The starting design was an antibody Fv modelled against a Staphylococcus DUF771 domain-containing protein, lying across a largely helical surface and its adjoining loops. Every structure and effect on binding reported here came from computation, not experiment.

Target: MNIMNKTLNSESVSIEIPIQTIMNAIHSFSQDNQLNQLQLVILTKEQYDESQNSEKSVQMNMLELQEEMQRDRSWIIKHLFQDEYFRRKIAKFSQFPINDSGKYLFHRKSMLKFLNDYAEEIVERSNNTIRIEKNRNQSMKPRKRGRA

Starting design: VH: EVQLQESGPSLVKPSQTLSLTCSVTGDSITGEAWSWIRKFPGNKLEYMGYIFVIEFIDYHPSLKSRISITRDTSKNQYYLQLNSVTTEDTATYYCARHGLDYWGQGTSVTVSS VL: DIVLTQSPATLSVTPGDSVSLSCRASQSVLPDVHWYQQKSHESPRLLIKYADELESGIPSRFSGSGSGTDFTLSINSVETEDFGMYFCQQSRQFPYTFGGGTKLEIK

Predicted starting complex, target first:
């Protein structure tokens, strides 16, 4: 849709958007009680397609992984990379830092597939790790007392 | 196919340092974690530690003061160094991929005067 | 450290028998228990990973099961090449630990 094509002779340019499309969007936001966060963006189809295709590199870094999982770095390291079960699967499409200045890089498509395929196991294993550590701290805390 | 091969001395004197090499063929060591395991007389196995990347190195707590596991990616090798050995360190030493799905043939090390 | 106790220490059987080997953990490690076979003068061989997942290339007469702290390796109709040592191992909490082993021997 080209909205800048005919402003030369004090004529306005108008566009037609199916009212049902607008109403569905408003309805969805209203049901989530986030209507005050609603923002309208108008794009040509070409602009919309470009924003979907050009936005992401083939590689994903650690900050992007944190955003995808909604977890901080230490949680991801502890519950994915230090878990041998997950680390072996992730390592097949990942580059882990070789030295202190190195960076994590993951093949984006493979990582997103992994997160989707193993979503339930990630929850189950991370919860179990927390339980195991809670039990270890309780049983190992008889650190002999007493010394001062 | 992935293959691992240990090499190093078969006899080490007490108080010396045991140094072993694991040579890996058929896979690059940079994509995996790599382990050292030892088997004492009497069939007791001990997981000594592993190396992956610099942030993921773990050593058995009883060995932590005297063990070092390192790697050389250009040679596709990783190494075990165990300082201040005693006769209690006499064992067969294995290198293995971290999931323990591939093992070396093992190398027998005796610590004796 | 998580202690794995294997029993029996020795199991004498005739080829064709079906057997079960026990591994008990000092605390819950499900499913992070793995089983290995070691024949004389050979390196350990992974049989079962994560309690019940058969490793590629291992005969289907081997199977694993377990819950909480109790784990079992089963061999249905033992064959002559199955005699040797069997070890369980946990990878839930570092340091990773092995059981003391069960020797499967010919009767």
């Amino acid at each position: 849709m080209n909205i800048m094509n005919k402003t030369l002779n004090s004529e306005s340019v108008s566009i037609e958007i199916p009212i049902q499309t607008i109403m569905n969007a408003i309805h969805s936001f209203s049901q989530d009680n986030q209507l005050n966060q609603l923002q309208l963006v108008i794009l040509t189809k070409e602009q919309y397609d470009e924003s979907q295709n050009s936005e992401k590199s083939v590689q994903m870094n650690m900050l992007e992984l944190q955003e995808e999982m909604q977890r901080d770095r230490s949680w991801i390291i502890k519950h994915l990379f230090q878990d041998e079960y997950f680390r072996r699967k992730i390592a097949k499409f990942s580059q882990f830092p070789i030295n202190d200045s190195g960076k994590y890089l993951f093949h984006r498509k493979s990582m997103l597939k992994f997160l989707n395929d193993y979503a339930e196991e990630i929850v189950e294993r991370s919860n179990n790790t927390i339980r195991i550590e809670k039990n270890r701290n309780q049983s190992m805390k008889p650190r002999k007392r007493g010394r001062a | 196919e992935v293959q691992l091969q240990e090499s190093g001395p078969s006899l080490v004197k007490p108080s010396q340092t045991l140094s072993l090499t694991c040579s890996v063929t058929g896979d690059s060591i940079t994509g995996e974690a790599w382990s050292w395991i030892r088997k004492f007389p009497g069939n007791k196995l001990e997981y000594m530690g592993y190396i992956f990347v610099i942030e993921f190195i773990d050593y058995h707590p009883s060995l932590k003061s005297r063990i070092s596991i390192t790697r050389d990616t250009s040679k596709n090798q990783y190494y075990l160094q165990l300082n201040s050995v005693t006769t209690e360190d006499t064992a067969t030493y294995y290198c293995a991929r971290h999931g323990l799905d591939y093992w070396g043939q093992g190398t027998s090390v005796t610590v004796s005067s | 450290d998580i202690v794995l106790t294997q029993s029996p220490a020795t199991l004498s059987v005739t080829p064709g028998d079906s057997v079960s080997l026990s591994c008990r953990a000092s605390q819950s490690v499900l499913p992070d228990v793995h089983w290995y076979q070691q024949k004389s003068h050979e390196s350990p061989r992974l049989l079962i990973k994560y309690a019940d997942e058969l490793e590629s290339g291992i005969p289907s007469r081997f199977s694993g099961s377990g819950s909480g702290t109790d784990f079992t390796l089963s061999i249905n109709s033992v064959e002559t090449e199955d005699f040797g040592m069997y070890f369980c191992q946990q990878s839930r909490q570092f340091p990773y630990t092995f059981g003391g082993g069960t020797k499967l021997e010919i009767k």

Residues are numbered sequentially along each chain, not by an antibody scheme. Heavy-chain CDR-H2 packed against the target from Ile77 to Asp100, and heavy-chain Glu32 paired with target Arg88. The light chain met the target around Glu84 and along the helix from Arg125 to Arg136.

Heavy-chain E55L with light-chain D32R was predicted to weaken binding greatly. Heavy-chain Glu55 had formed a salt bridge with target Arg73 and a hydrogen bond to Tyr104, while light-chain Asp32 had paired with target Arg125. Leucine can make neither polar contact, and arginine would face a like charge. The variant could not be placed reliably, so these explanations were inferences.

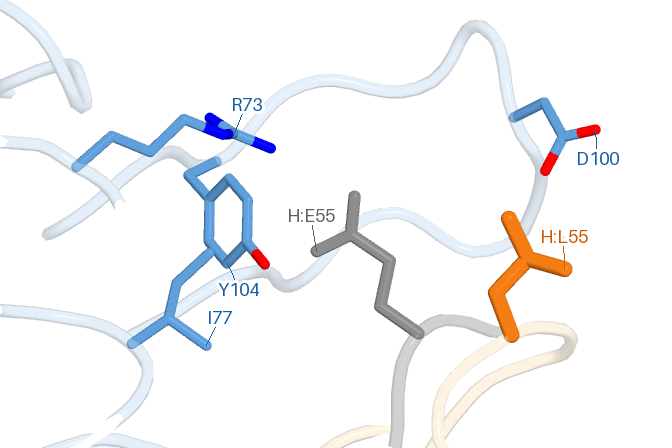
Heavy-chain E55L overlaid on the earlier pose near target Arg73 and Tyr104, with the old side chain gray, the new one orange and target residues blue. Only one of the repeated predictions is pictured each time, with dashes for its possible hydrogen bonds; the text goes by what most predictions agree on, which may be fewer bonds.

Heavy-chain E55S with light-chain Y50P likely made a far looser binder than the starting design, and no dependable pose was predicted. Serine is too short and uncharged to replace the salt bridge to target Arg73. Proline removed the CDR-L2 tyrosine that had hydrogen-bonded to target Glu84 and packed against Tyr85, and may also have distorted the loop.

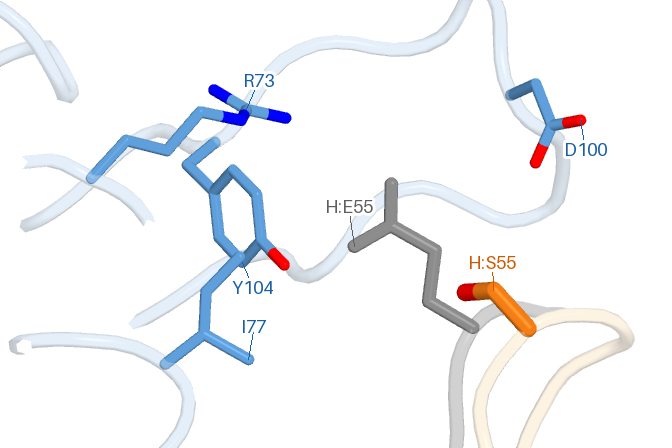
Heavy-chain E55S near target Arg73, Ile77 and Tyr104.

With heavy-chain E55D and light-chain R92D swapped in, the Fv ended up a much weaker predicted binder, its placement uncertain. Aspartate kept the charge at heavy-chain position 55 but shortened its reach. In CDR-L3, it replaced an arginine that had hydrogen-bonded to target Thr129 and the Arg125 backbone and packed against Ile132. Either shortening could have been responsible.

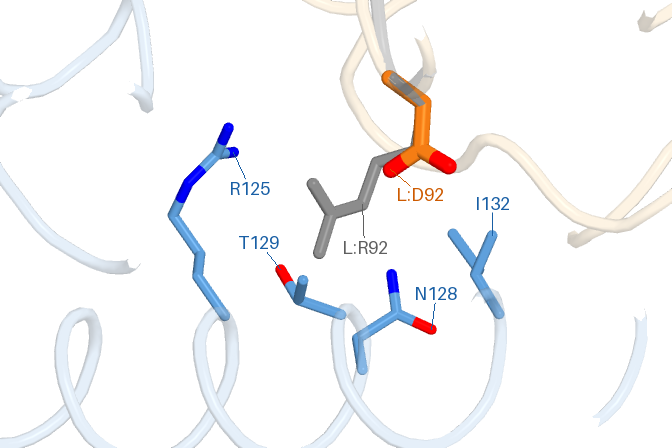
Light-chain R92D overlaid on the earlier pose near target Arg125, Thr129 and Ile132.

The Fv was next altered by heavy-chain G31H and light-chain D32Y. Its predicted grip loosened sharply, leaving no trustworthy pose. Heavy-chain Gly31 had only grazed target Ala91, where histidine may not have fitted, and tyrosine gave up the salt bridge to target Arg125.

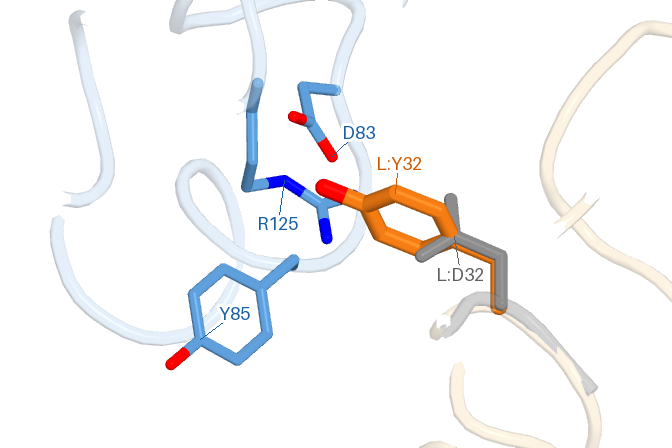
Light-chain D32Y overlaid on the earlier pose near target Asp83, Tyr85 and Arg125.

Heavy-chain F52I left predicted binding essentially unchanged and was not retained. The phenylalanine had packed against target Arg87 and Phe96, whereas isoleucine merely brushed Phe81, and neighbouring CDR-H2 contacts to target Gln82, Asn99 and Tyr104 disappeared. The contacts did not explain why these losses were tolerated.

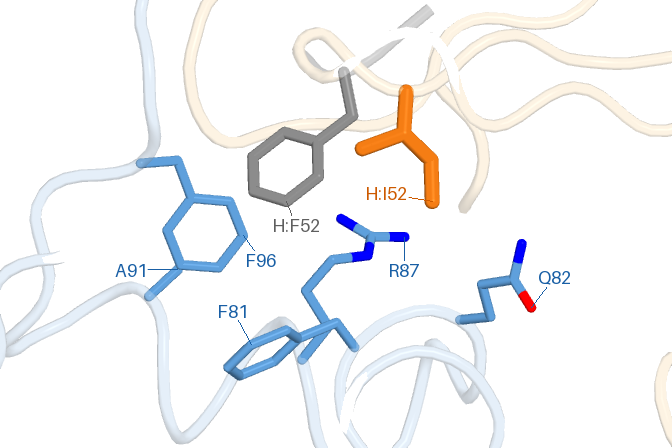
Heavy-chain F52I near target Phe81, Arg87 and Phe96.

Heavy-chain D101E with light-chain R92K likely made a much looser binder, for which no credible pose was computed. Both changes preserved charge. However, lysine lacks the branched hydrogen-bonding group that arginine had offered the target helix, and glutamate lengthened a CDR-H3 side chain lying just beside target Arg88. Shape may therefore have mattered as well as charge.

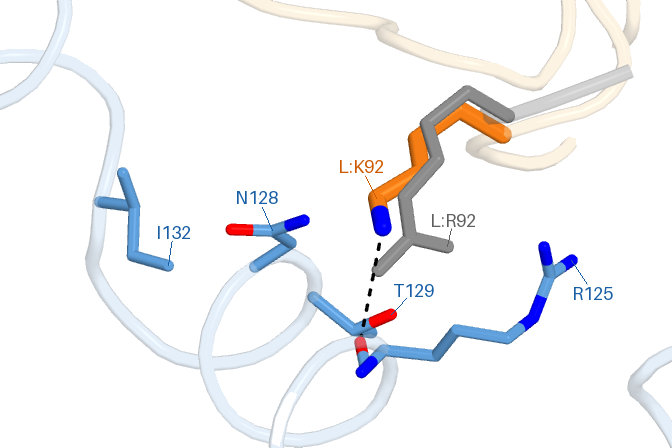
Light-chain R92K near target Arg125, Asn128 and Thr129.

Swapping in heavy-chain E55Q/F56G left the Fv predicted to bind much like the starting design, which was kept. Gln55 traded the contacts with target Arg73 and Tyr104 for a backbone hydrogen bond to Gln82, and Gly56 gave up packing against target Ile77, Phe81 and Gln82. The pose shifted, and new salt bridges joined heavy-chain Arg71 to target Asp100 and light-chain Arg92 to target Glu124. These may have compensated, suggesting that heavy-chain Glu55 was not indispensable.

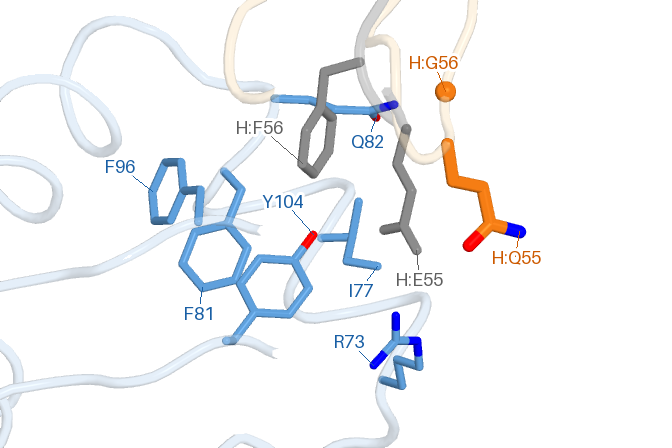
Heavy-chain E55Q/F56G near target Arg73, Ile77, Phe81 and Gln82.

Heavy-chain G99P and light-chain S91N were then introduced. The predicted grip tightened greatly, and this became the best design so far. Proline packed against target Arg88, which glycine had scarcely reached, and may have stiffened CDR-H3. Light-chain Asn91, like the serine, only grazed target Glu84. Light-chain Gln27, Ser28 and Leu30 gained contacts with target Ile132, Asn128 and Glu124, respectively, although heavy-chain His98 lost its hydrogen bond to target Arg87. Neither change was tested alone.

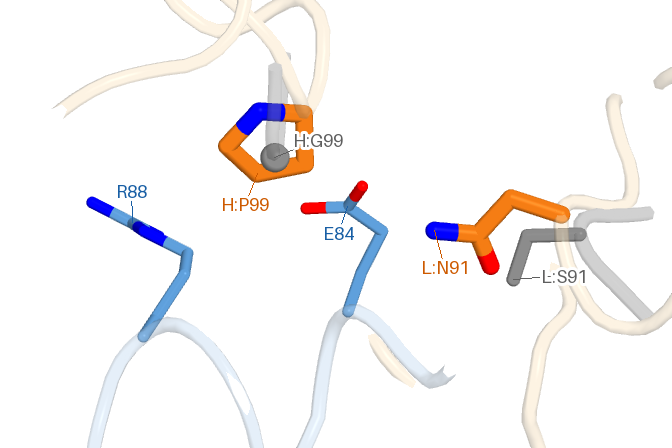
Heavy-chain G99P and light-chain S91N near target Glu84 and Arg88.

Heavy-chain I54E with light-chain L30V greatly weakened predicted binding relative to that design. Heavy-chain Glu54 packed against target Asn99 and Asp100 more closely than isoleucine had, but placed one acid beside another. Light-chain Leu30 had rested against target Glu124, Arg125 and Asn128, whereas the shorter valine held no lasting contact. Repulsion, lost packing or both could have contributed.

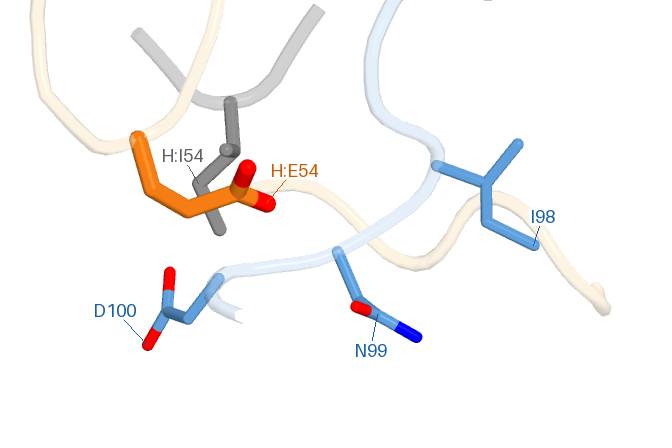
Heavy-chain I54E near target Ile98, Asn99 and Asp100.

Heavy-chain H98Y with light-chain Q93D likely made a far looser binder than the best design so far, with no convincing predicted pose. Heavy-chain His98 had packed against target Glu84, where tyrosine may have been too bulky. Light-chain Gln93 had packed against target Ile132 and hydrogen-bonded to Arg136, contacts that the shorter aspartate might not have reached.

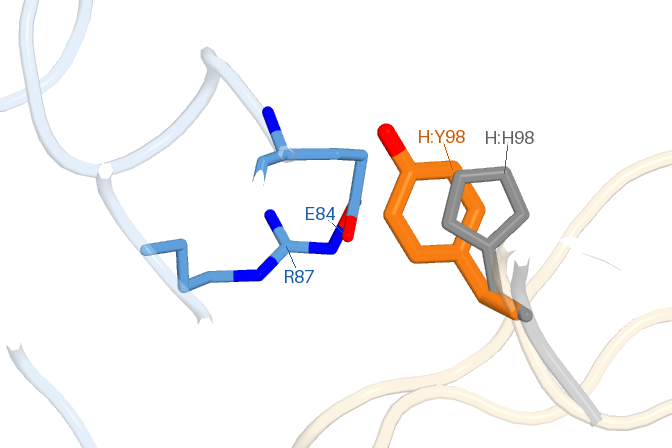
Heavy-chain H98Y overlaid on the earlier pose near target Glu84 and Arg87.

With light-chain L30F swapped in, the Fv became a much weaker predicted binder. Phenylalanine kept none of leucine's steady contacts with target Glu124, Arg125 and Asn128, and the distant salt bridge between heavy-chain Glu32 and target Arg88 also vanished. Hydrophobicity alone was apparently insufficient, perhaps because the rigid ring fitted the helix poorly.

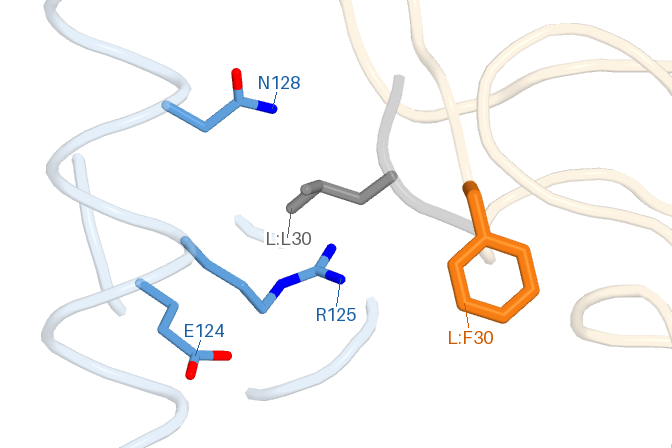
Light-chain L30F near target Glu124, Arg125 and Asn128.

The best design so far was altered by heavy-chain F56L and light-chain P31I. Its predicted grip tightened, and both changes were carried forward. Heavy-chain Leu56 still packed against target Phe81 and Gln82 but no longer Ile77. Light-chain Ile31 lightly touched target Tyr85 as well as Arg125, while neighbouring Leu30 lost its contact with target Glu124. These contacts offered no clear reason for the gain.

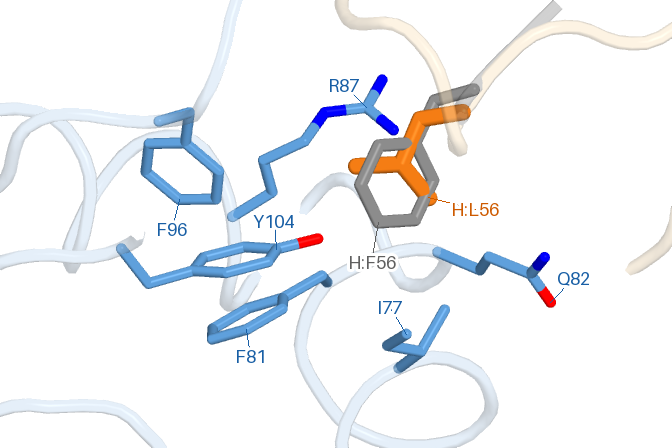
Heavy-chain F56L near target Ile77, Phe81 and Gln82.

Heavy-chain H98S strengthened predicted binding and was retained. In the preceding design, histidine had both packed against and hydrogen-bonded to target Glu84; serine kept the bond with less bulk. Heavy-chain Leu56 now reached target Ile77, and light-chain Leu30 regained target Glu124, suggesting that the smaller residue let both chains settle closer.

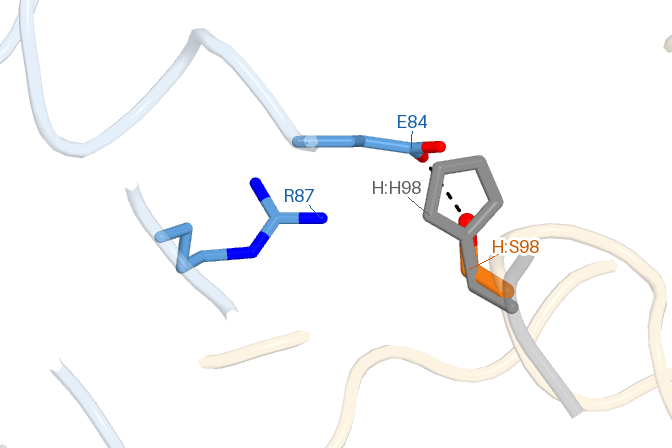
Heavy-chain H98S near target Glu84 and Arg87.

Heavy-chain P99Y with light-chain L30Q likely made a far looser binder than the best design so far, according to the prediction. Tyrosine still packed against target Arg88, but that arginine's salt bridge to heavy-chain Glu32 was lost. Glutamine kept contact with target Arg125 and Asn128 but not Glu124. Crowding around Arg88 or poorer packing on the helix could have been the cause.

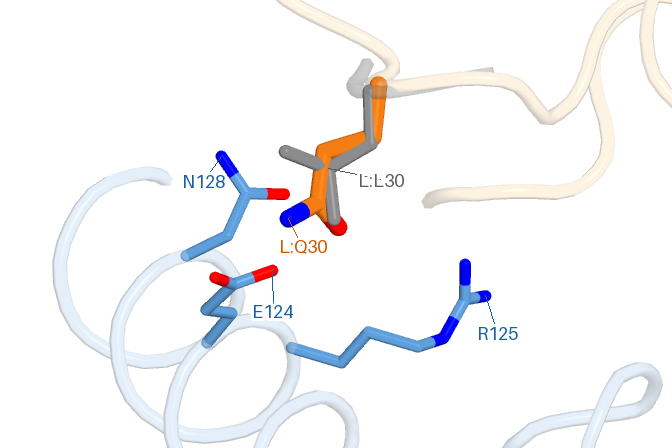
Light-chain L30Q near target Glu124, Arg125 and Asn128.

Swapping in light-chain L30Y gave a weaker predicted binder. Tyrosine hydrogen-bonded to target Glu124 and packed against it and Arg125, but lost Asn128. Heavy-chain Ser98 gained hydrogen bonds to target Arg87 and Arg88, while heavy-chain Pro99 moved its packing from Arg88 to Glu84. The hydroxyl may explain why this ring stayed in contact when phenylalanine had not, but the added bonds apparently did not offset the altered packing.

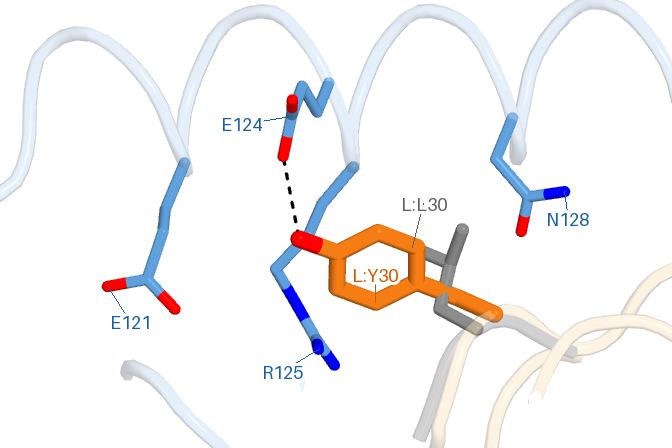
Light-chain L30Y near target Glu121, Glu124, Arg125 and Asn128.

The best design overall carried heavy-chain F56L/H98S/G99P and light-chain P31I/S91N. It had a confidently modelled interface and was predicted to bind far more strongly than the starting design.

Final design: VH: EVQLQESGPSLVKPSQTLSLTCSVTGDSITGEAWSWIRKFPGNKLEYMGYIFVIELIDYHPSLKSRISITRDTSKNQYYLQLNSVTTEDTATYYCARSPLDYWGQGTSVTVSS VL: DIVLTQSPATLSVTPGDSVSLSCRASQSVLIDVHWYQQKSHESPRLLIKYADELESGIPSRFSGSGSGTDFTLSINSVETEDFGMYFCQQNRQFPYTFGGGTKLEIK

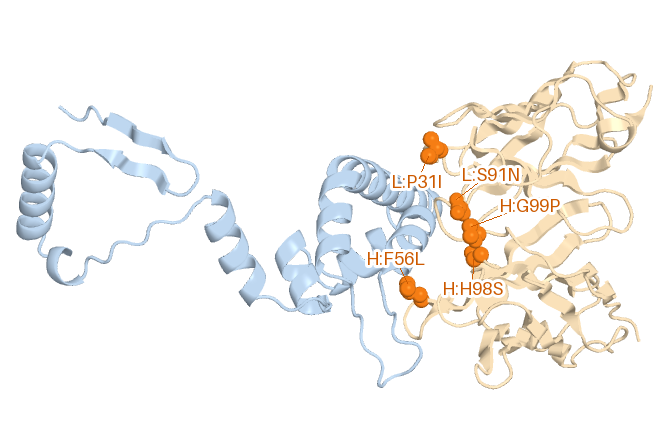
The final complex, with the target pale blue, the binder pale orange and the changed side chains as orange spheres.

For this target, the predictions favored compact CDR-H3 residues at Glu84 and Arg88: a small hydrogen-bonding serine at heavy-chain position 98 and proline at 99, with heavy-chain Glu32 and Asp101 pairing with the arginine. Hydrophobic CDR-H2 residues, including Leu56, covered target Ile77, Phe81 and the Phe96 loop, although heavy-chain position 52 tolerated isoleucine and Glu55 could be replaced in a shifted pose.

On the light chain, the predictions favored Leu30 against target Glu124, Arg125 and Asn128, supported by Asp32 pairing with target Arg125 and Arg92 hydrogen-bonding along the helix. Light-chain Ile31 and Asn91, the latter finally bonded to target Glu84, were favored only as parts of paired changes. The clearest thing to avoid was an aromatic ring at light-chain position 30. Evidence from paired changes also argued, less firmly, against tyrosine at heavy-chain position 98 or 99, an acid facing target Asp100, and replacing light-chain Asp32 or Arg92.